# Mutating a nanobody against HspQ

The target is the heat shock protein HspQ from Alphaproteobacteria.

Target sequence: MNTRIAKYGIGQVVRHRLFPFRGVVFDVDPEFASNEEWWRAIPENVRPSKDQPFYHLIADGEDGGYVAYVSEQNLEADDTGQPVKNPQAEQVFVAFDHGRYMPKPRQLN

Starting nanobody, numbered sequentially along the chain: QLQLVESGGGLVQPGGSLRLSCEASGFISSNYLDAWYRQAPGKQRELVAFIISRGIIDYADSVKGRFTISRDNAKNTVYLQMNSLRPEDTAIYYCAKINILRPSSRSNYWGKGTPVTVSS

Predicted structure:
Amino acid sequence: MNTRIAKYGIGQVVRHRLFPFRGVVFDVDPEFASNEEWWRAIPENVRPSKDQPFYHLIADGEDGGYVAYVSEQNLEADDTGQPVKNPQAEQVFVAFDHGRYMPKPRQLN
Amino acid sequence: QLQLVESGGGLVQPGGSLRLSCEASGFISSNYLDAWYRQAPGKQRELVAFIISRGIIDYADSVKGRFTISRDNAKNTVYLQMNSLRPEDTAIYYCAKINILRPSSRSNYWGKGTPVTVSS
Repeated sequence: MNTRIAKYGIGQVVRHRLFPFRGVVFDVDPEFASNEEWWRAIPENVRPSKDQPFYHLIADGEDGGYVAYVSEQNLEADDTGQPVKNPQAEQVFVAFDHGRYMPKPRQLN
Repeated sequence: QLQLVESGGGLVQPGGSLRLSCEASGFISSNYLDAWYRQAPGKQRELVAFIISRGIIDYADSVKGRFTISRDNAKNTVYLQMNSLRPEDTAIYYCAKINILRPSSRSNYWGKGTPVTVSS
């Protein structure tokens, strides 16, 4: 388990504070754990701190959707109660109920 | 495939003005940060200005009050209006689209650059 208290959990739908998209959380890093070159390319005054949870999202997209990687500071809870418009969510989760996706049970692999 | 083409550079006297344009061609997602960078000979590339879709705009301290970034979504074009130009503004200016949502270097796009020379 990470040592940070993440605001959002797996299966939760969130929206981005700066861009008009929504996504469902399918994995959480306790701190930045991705591509350094990409992170450095973000202008400094909107570059997220590495010392916070980062979320892997199955995101809405007009072009078929995608996976996004977003810092906690840039997310808000979704208030619509609606599923995300990305068919990959149905491949990762077993159900959508009362505004939240239900994760698949752990399996022996 | 997305291509960015800068134009509007040239030679100008100190105190003069130039307007740079960055025209995008190809399919464009709405989830990009638009930026202008510049690089003077022998120096590292530096951020000049950026704009994000919800109207967040910022500038390097050295250009605040003199430069204005704007975007015309109908033309897929980002502008940099440069006023009160100084010799230290001499550089190659690059536009960029930065995908701050997908960590991959292939998610970012750069123009080839347009040179600006401010000569007294």

Every structure and binding outcome described here is a computed prediction, not a measurement.

## Phe27→Leu and Ser105→Arg

What happens when the nanobody takes on Phe27→Leu in CDR1 and Ser105→Arg in CDR3? The mutant ranks about level with the start, which remains the working design. Phe27 rests against the target's Asp63, whereas leucine only grazes it. Ser105 brushes the target's Glu37, but arginine finds no lasting partner despite its complementary charge.

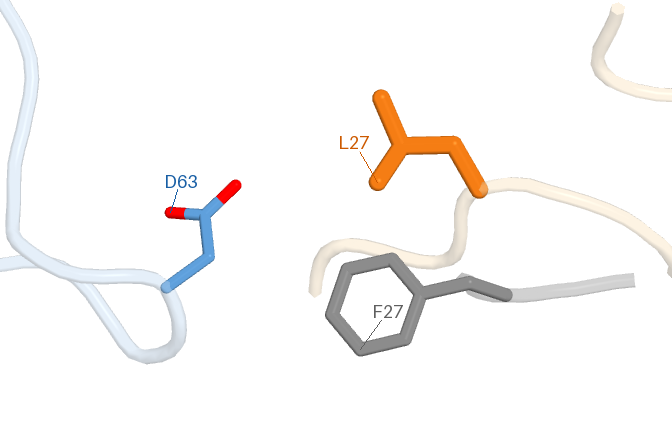
Phe27→Leu near target Asp63, with the old side chain in gray, the new one in orange and the target in blue. Only one of the repeated predictions is pictured each time, with dashes for its possible hydrogen bonds; the discussion ignores those that don't recur across predictions.

## Leu101→Phe

How does an aromatic ring fare at CDR3 position 101? Leu101→Phe leaves the prediction essentially unchanged, so leucine stays. Both residues nestle against the target's His16, Phe19 and Phe21 and form a backbone-to-backbone hydrogen bond with its Tyr69. This aromatic patch seems to accept either hydrophobic shape.

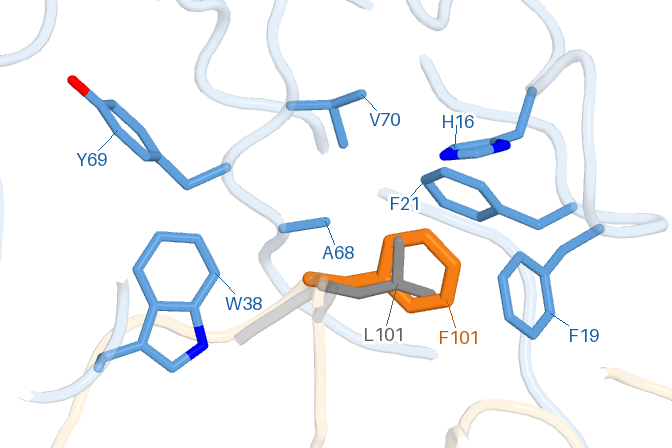
Leu101→Phe among target residues including His16, Phe19, Phe21 and Tyr69.

## Phe27→Leu

What does Phe27→Leu do alone? The calculation shows no real preference, and the mutation is dropped. The smaller side chain loses its hold on the target's Asp63, suggesting that the ring's contact with this acidic residue contributes little.

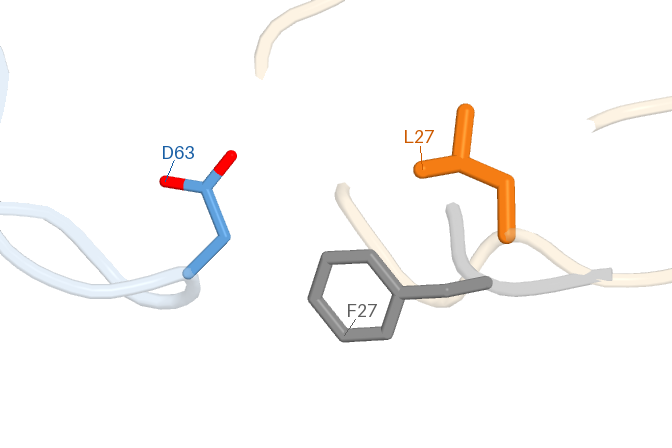
Phe27→Leu beside target Asp63.

## Phe27→Ile

Does the branching of the side chain matter here? Phe27→Ile also ties with the working design, which keeps phenylalanine. Isoleucine branches closer to the backbone than leucine, but it likewise makes no stable contact with the target's Asp63.

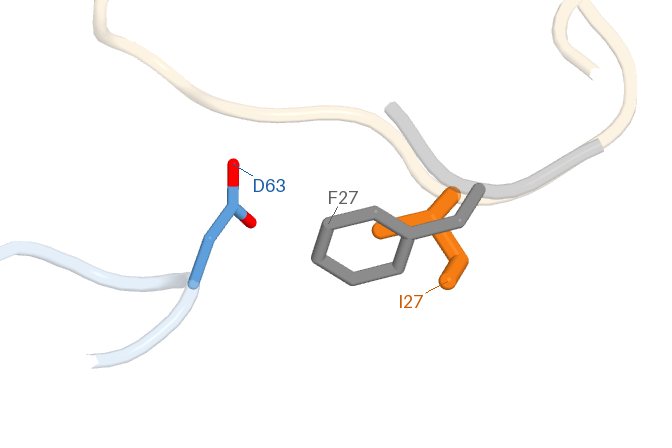
Phe27→Ile beside target Asp63.

## Arg54→Ala

What comes of trimming a long, charged CDR2 side chain with Arg54→Ala? The mutant is a better predicted binder and becomes the working design. Arginine only skims the target's Leu18, Phe19 and Pro20, and alanine has no persistent contact at all. The gain may come from removing a flexible, charged group from the edge of a hydrophobic loop.

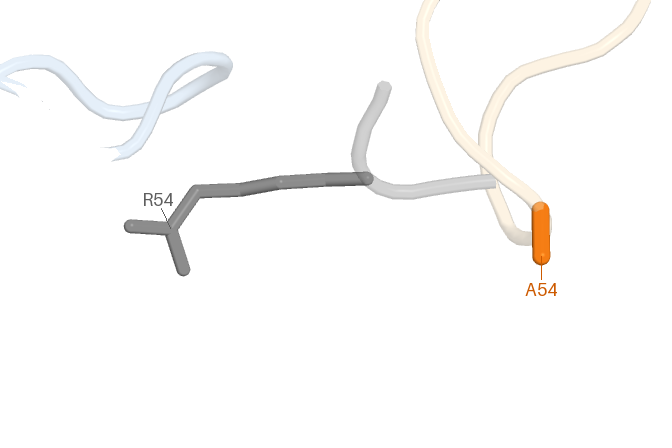
Arg54→Ala, with the old binder laid onto the new pose and no target residue close enough to draw.

## Ile100→Leu and Ser105→Thr

How does CDR3 respond to Ile100→Leu together with Ser105→Thr? The modelled interface improves, and both mutations are carried forward. Leu100 sits against the target's Phe19 and Ile42, as isoleucine did. Ser105 has no steady partner in the preceding model, while Thr105, with its extra methyl group, leans on Glu37 and Trp38 in a target helix. The binder's Leu101 also gains contact with the target's Tyr66. Closer packing plausibly helps, but neither mutation can be credited alone.

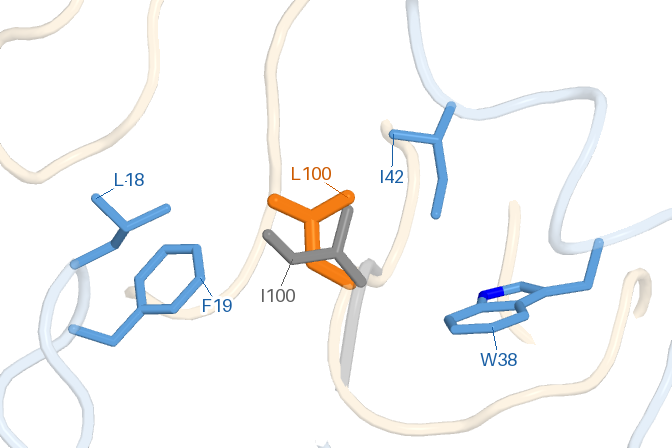
Ile100→Leu with target Leu18, Phe19, Trp38 and Ile42.

## Ile52→Val

What if CDR2 loses one carbon through Ile52→Val? The ranking hardly moves, and isoleucine is retained. Ile52 touches the target's Phe19 and Val46, while valine reaches only Phe19. Elsewhere, the binder's Pro103 loses contact with the target's Ser34. A smaller hydrophobic residue appears adequate here.

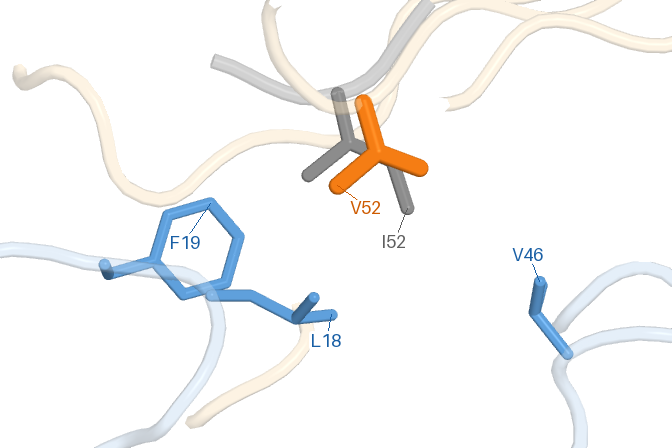
Ile52→Val with target Leu18, Phe19 and Val46.

## Asn31→Asp and Ser53→Ala

Where does a mutant with Asn31→Asp in CDR1 and Ser53→Ala in CDR2 land? It comes out about even, and neither mutation is kept. Asn31 lies against the target's Phe19 and hydrogen-bonds to its Tyr66, whereas aspartate makes only glancing contact with them. Ala53 just reaches the target's Leu18, where serine had no regular partner. The lost hydrogen bond carries no evident cost in this pairing.

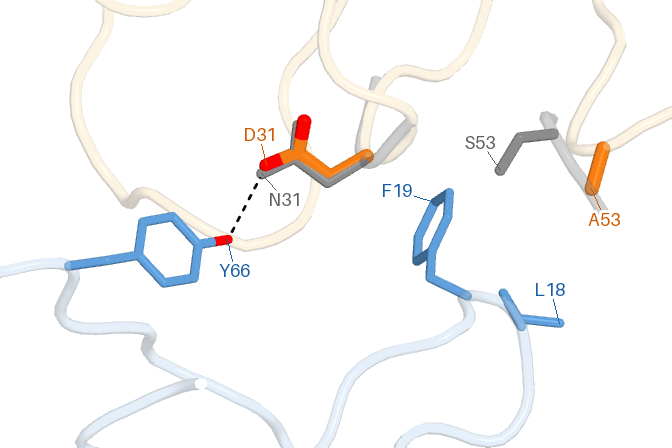
Asn31→Asp and Ser53→Ala with target Leu18, Phe19 and Tyr66.

## Thr105→Pro

What is the effect of restricting the CDR3 backbone with Thr105→Pro? The calculation neither favors nor disfavors it, so threonine stays. Contact shifts from the target's Glu37 and Trp38 to its Asn35 and Glu37, apparently an even trade.

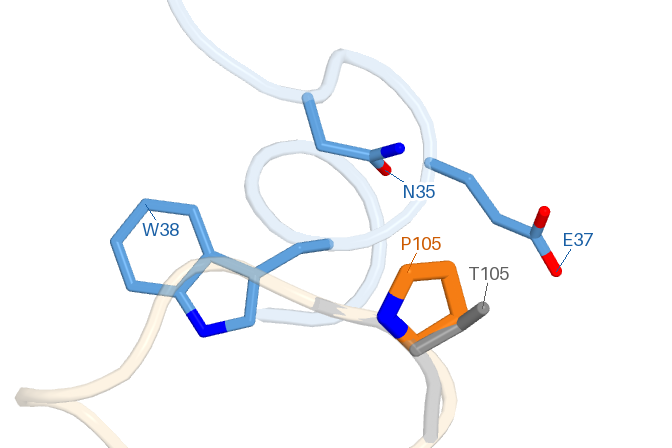
Thr105→Pro with target Asn35, Glu37 and Trp38.

## Ser53→Trp

How does a much bulkier residue behave at binder position 53? Ser53→Trp ranks about the same and is set aside. Neither serine nor tryptophan settles against the target, so the large ring adds hydrophobic surface without adding steady packing.

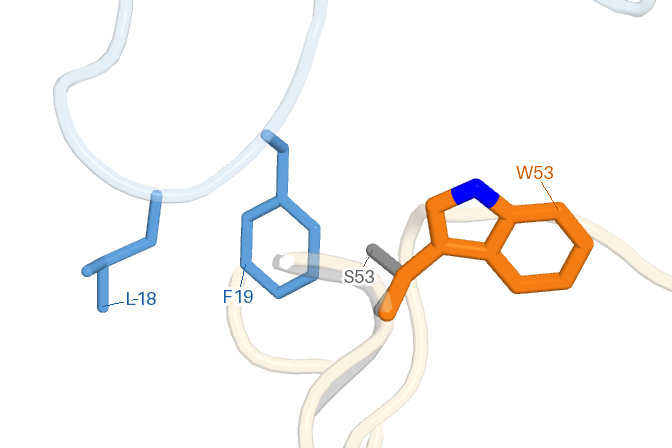
Ser53→Trp near target Leu18 and Phe19.

## Ser53→Val

And a compact hydrophobic residue in the same place? Ser53→Val is a comparable predicted binder, and serine remains. Unlike serine, valine does meet the target's Phe19, but the binder's Ile98 loses contact with the target's Ala41. These changes may offset each other, or both may matter little.

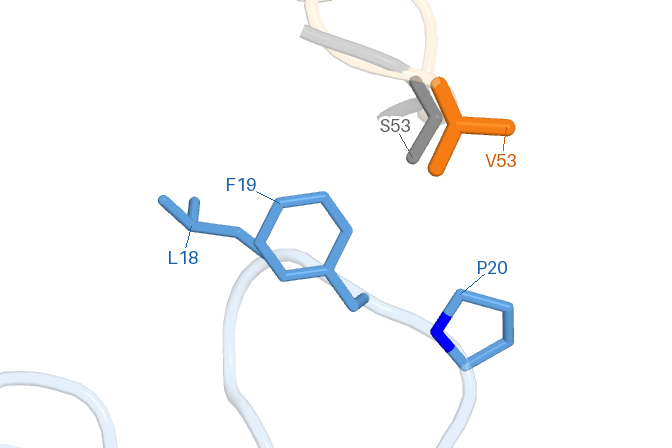
Ser53→Val with target Leu18, Phe19 and Pro20.

## Ile52→Thr

What follows when Ile52→Thr introduces a hydroxyl group into CDR2? The mutant comes out far behind in the prediction and is discarded. Isoleucine's contacts with the target's Phe19 and Val46 vanish, and threonine establishes none of its own. Valine is nearly the same size and shape as threonine and is tolerated, so the likely problem is polarity: a hydroxyl is a poor match for these nonpolar neighbors.

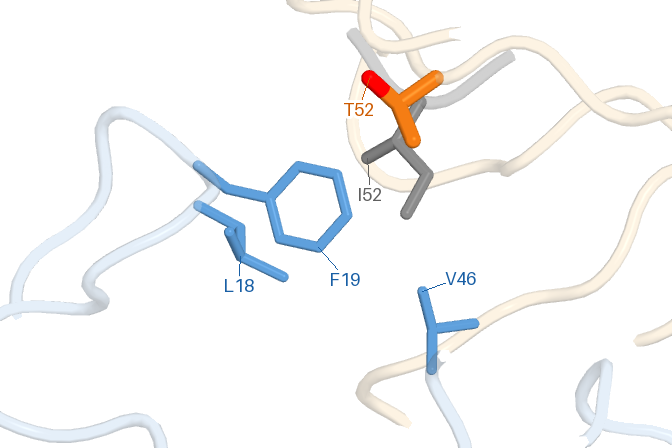
Ile52→Thr with target Leu18, Phe19 and Val46.

## Asn31→Val

Does swapping an amide for a hydrocarbon with Asn31→Val change things? The modelled interface holds its rank, and the working design keeps asparagine. Valine cannot make the side-chain hydrogen bond to the target's Tyr66, and it only brushes that residue and Phe19. As with aspartate, the result suggests that Asn31's contacts are dispensable.

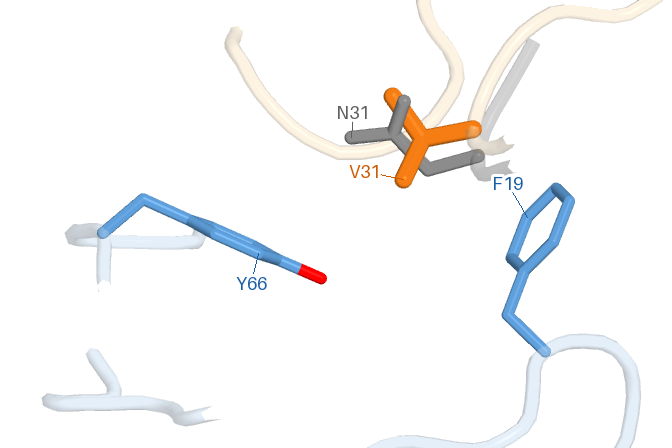
Asn31→Val with target Phe19 and Tyr66.

## Ile98→Leu

What does moving a methyl branch in CDR3 do? Ile98→Leu is favored by the calculation and joins the working design. Isoleucine presses against the target's Ala41, while leucine lightly touches Ala41 and Pro43. Meanwhile, the binder's Ile52 gains contact with the target's Leu18, and the binder's Ser30 loses a hydrogen bond to the target's Glu62. These mixed changes do not clearly explain the gain.

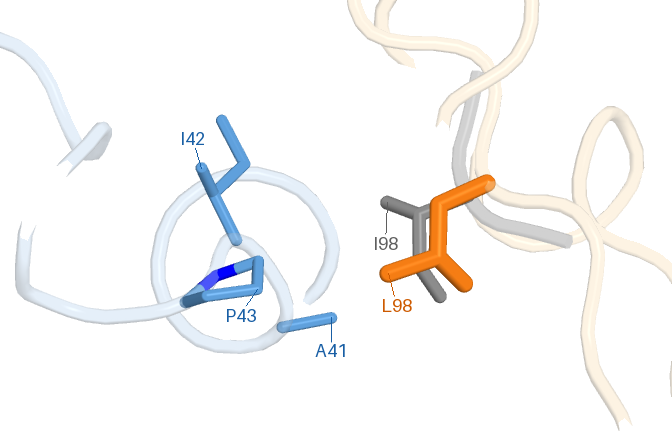
Ile98→Leu with target Ala41, Ile42 and Pro43.

## Ser107→Tyr

How does Ser107→Tyr, further along CDR3, compare? It ranks higher, and the working design adopts it. Neither serine nor tyrosine makes sustained contact with the target, so the contacts leave this result unexplained.

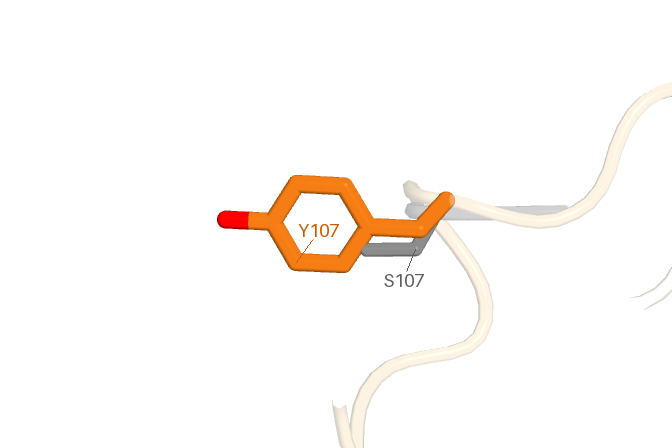
Ser107→Tyr, with no target residue near enough to be drawn.

## Ser29→Lys and Leu100→Val

What results from pairing Ser29→Lys in CDR1 with Leu100→Val in CDR3? The mutant is a poorer predicted binder, and neither mutation is kept. Ser29 grazes the target's Glu62, and lysine grazes its Asp63 instead. Val100 still meets the target's Phe19 and Ile42, but the binder's Phe27 and Leu98 lose their contacts with the target's Glu62 and Pro43, respectively. The shorter valine or the longer lysine could be shifting the loops, and their effects cannot be separated here.

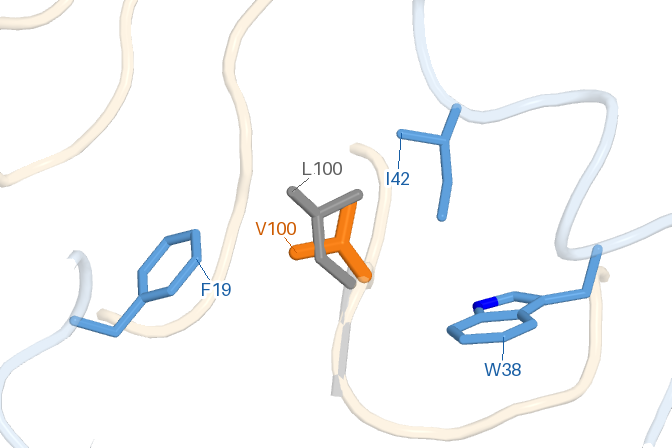
Leu100→Val with target Phe19, Trp38 and Ile42.

## The final design

The best design combines Arg54→Ala, Ile98→Leu, Ile100→Leu, Ser105→Thr and Ser107→Tyr. It ranks far higher than the starting nanobody, and its interface is predicted with confidence.

Final sequence: QLQLVESGGGLVQPGGSLRLSCEASGFISSNYLDAWYRQAPGKQRELVAFIISAGIIDYADSVKGRFTISRDNAKNTVYLQMNSLRPEDTAIYYCAKLNLLRPSTRYNYWGKGTPVTVSS

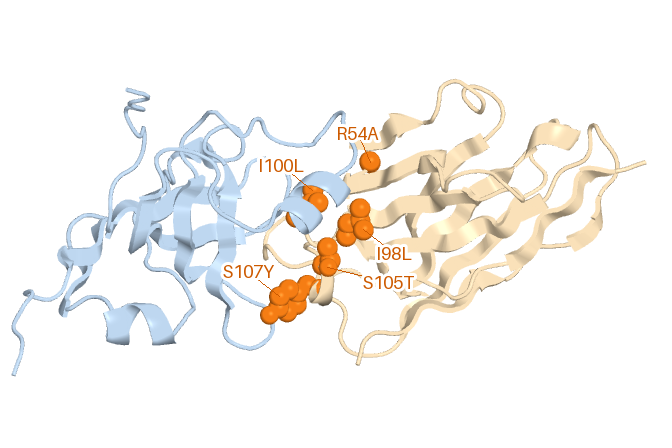
The whole final complex, with the target in pale blue, the binder in pale orange and side chains that differ from the start as orange spheres.

## What HspQ wants from a binder

The predictions favor a CDR3 that combines hydrophobic packing with backbone hydrogen bonds. The binder's Leu100 lies against the target's Phe19 and Ile42, and its Leu101, where phenylalanine also serves, against the target's His16, Phe21 and Tyr66. Backbone hydrogen bonds link binder Asn99 and Arg102 to target Trp38, and binder Leu101 to target Tyr69. The binder's Pro103 and Thr105 add packing around that tryptophan. Leucine is preferred over isoleucine at binder position 98 and tyrosine over serine at 107, though the reasons are unclear.

Outside CDR3, the binder's Leu33, Leu47 and Phe50 gather around the target's Pro43, and its Asp58 hydrogen-bonds to the target's Asn45, although no mutant tests these positions. At binder position 52, facing the target's Leu18 and Phe19, the calculation favors a nonpolar side chain such as isoleucine or valine. At 54 it prefers the small, neutral alanine.

The predictions argue against threonine at binder position 52 above all, and also against arginine at 54 and the combination of Lys29 with Val100. The substitutions tried at binder positions 27, 31 and 53 make little predicted difference.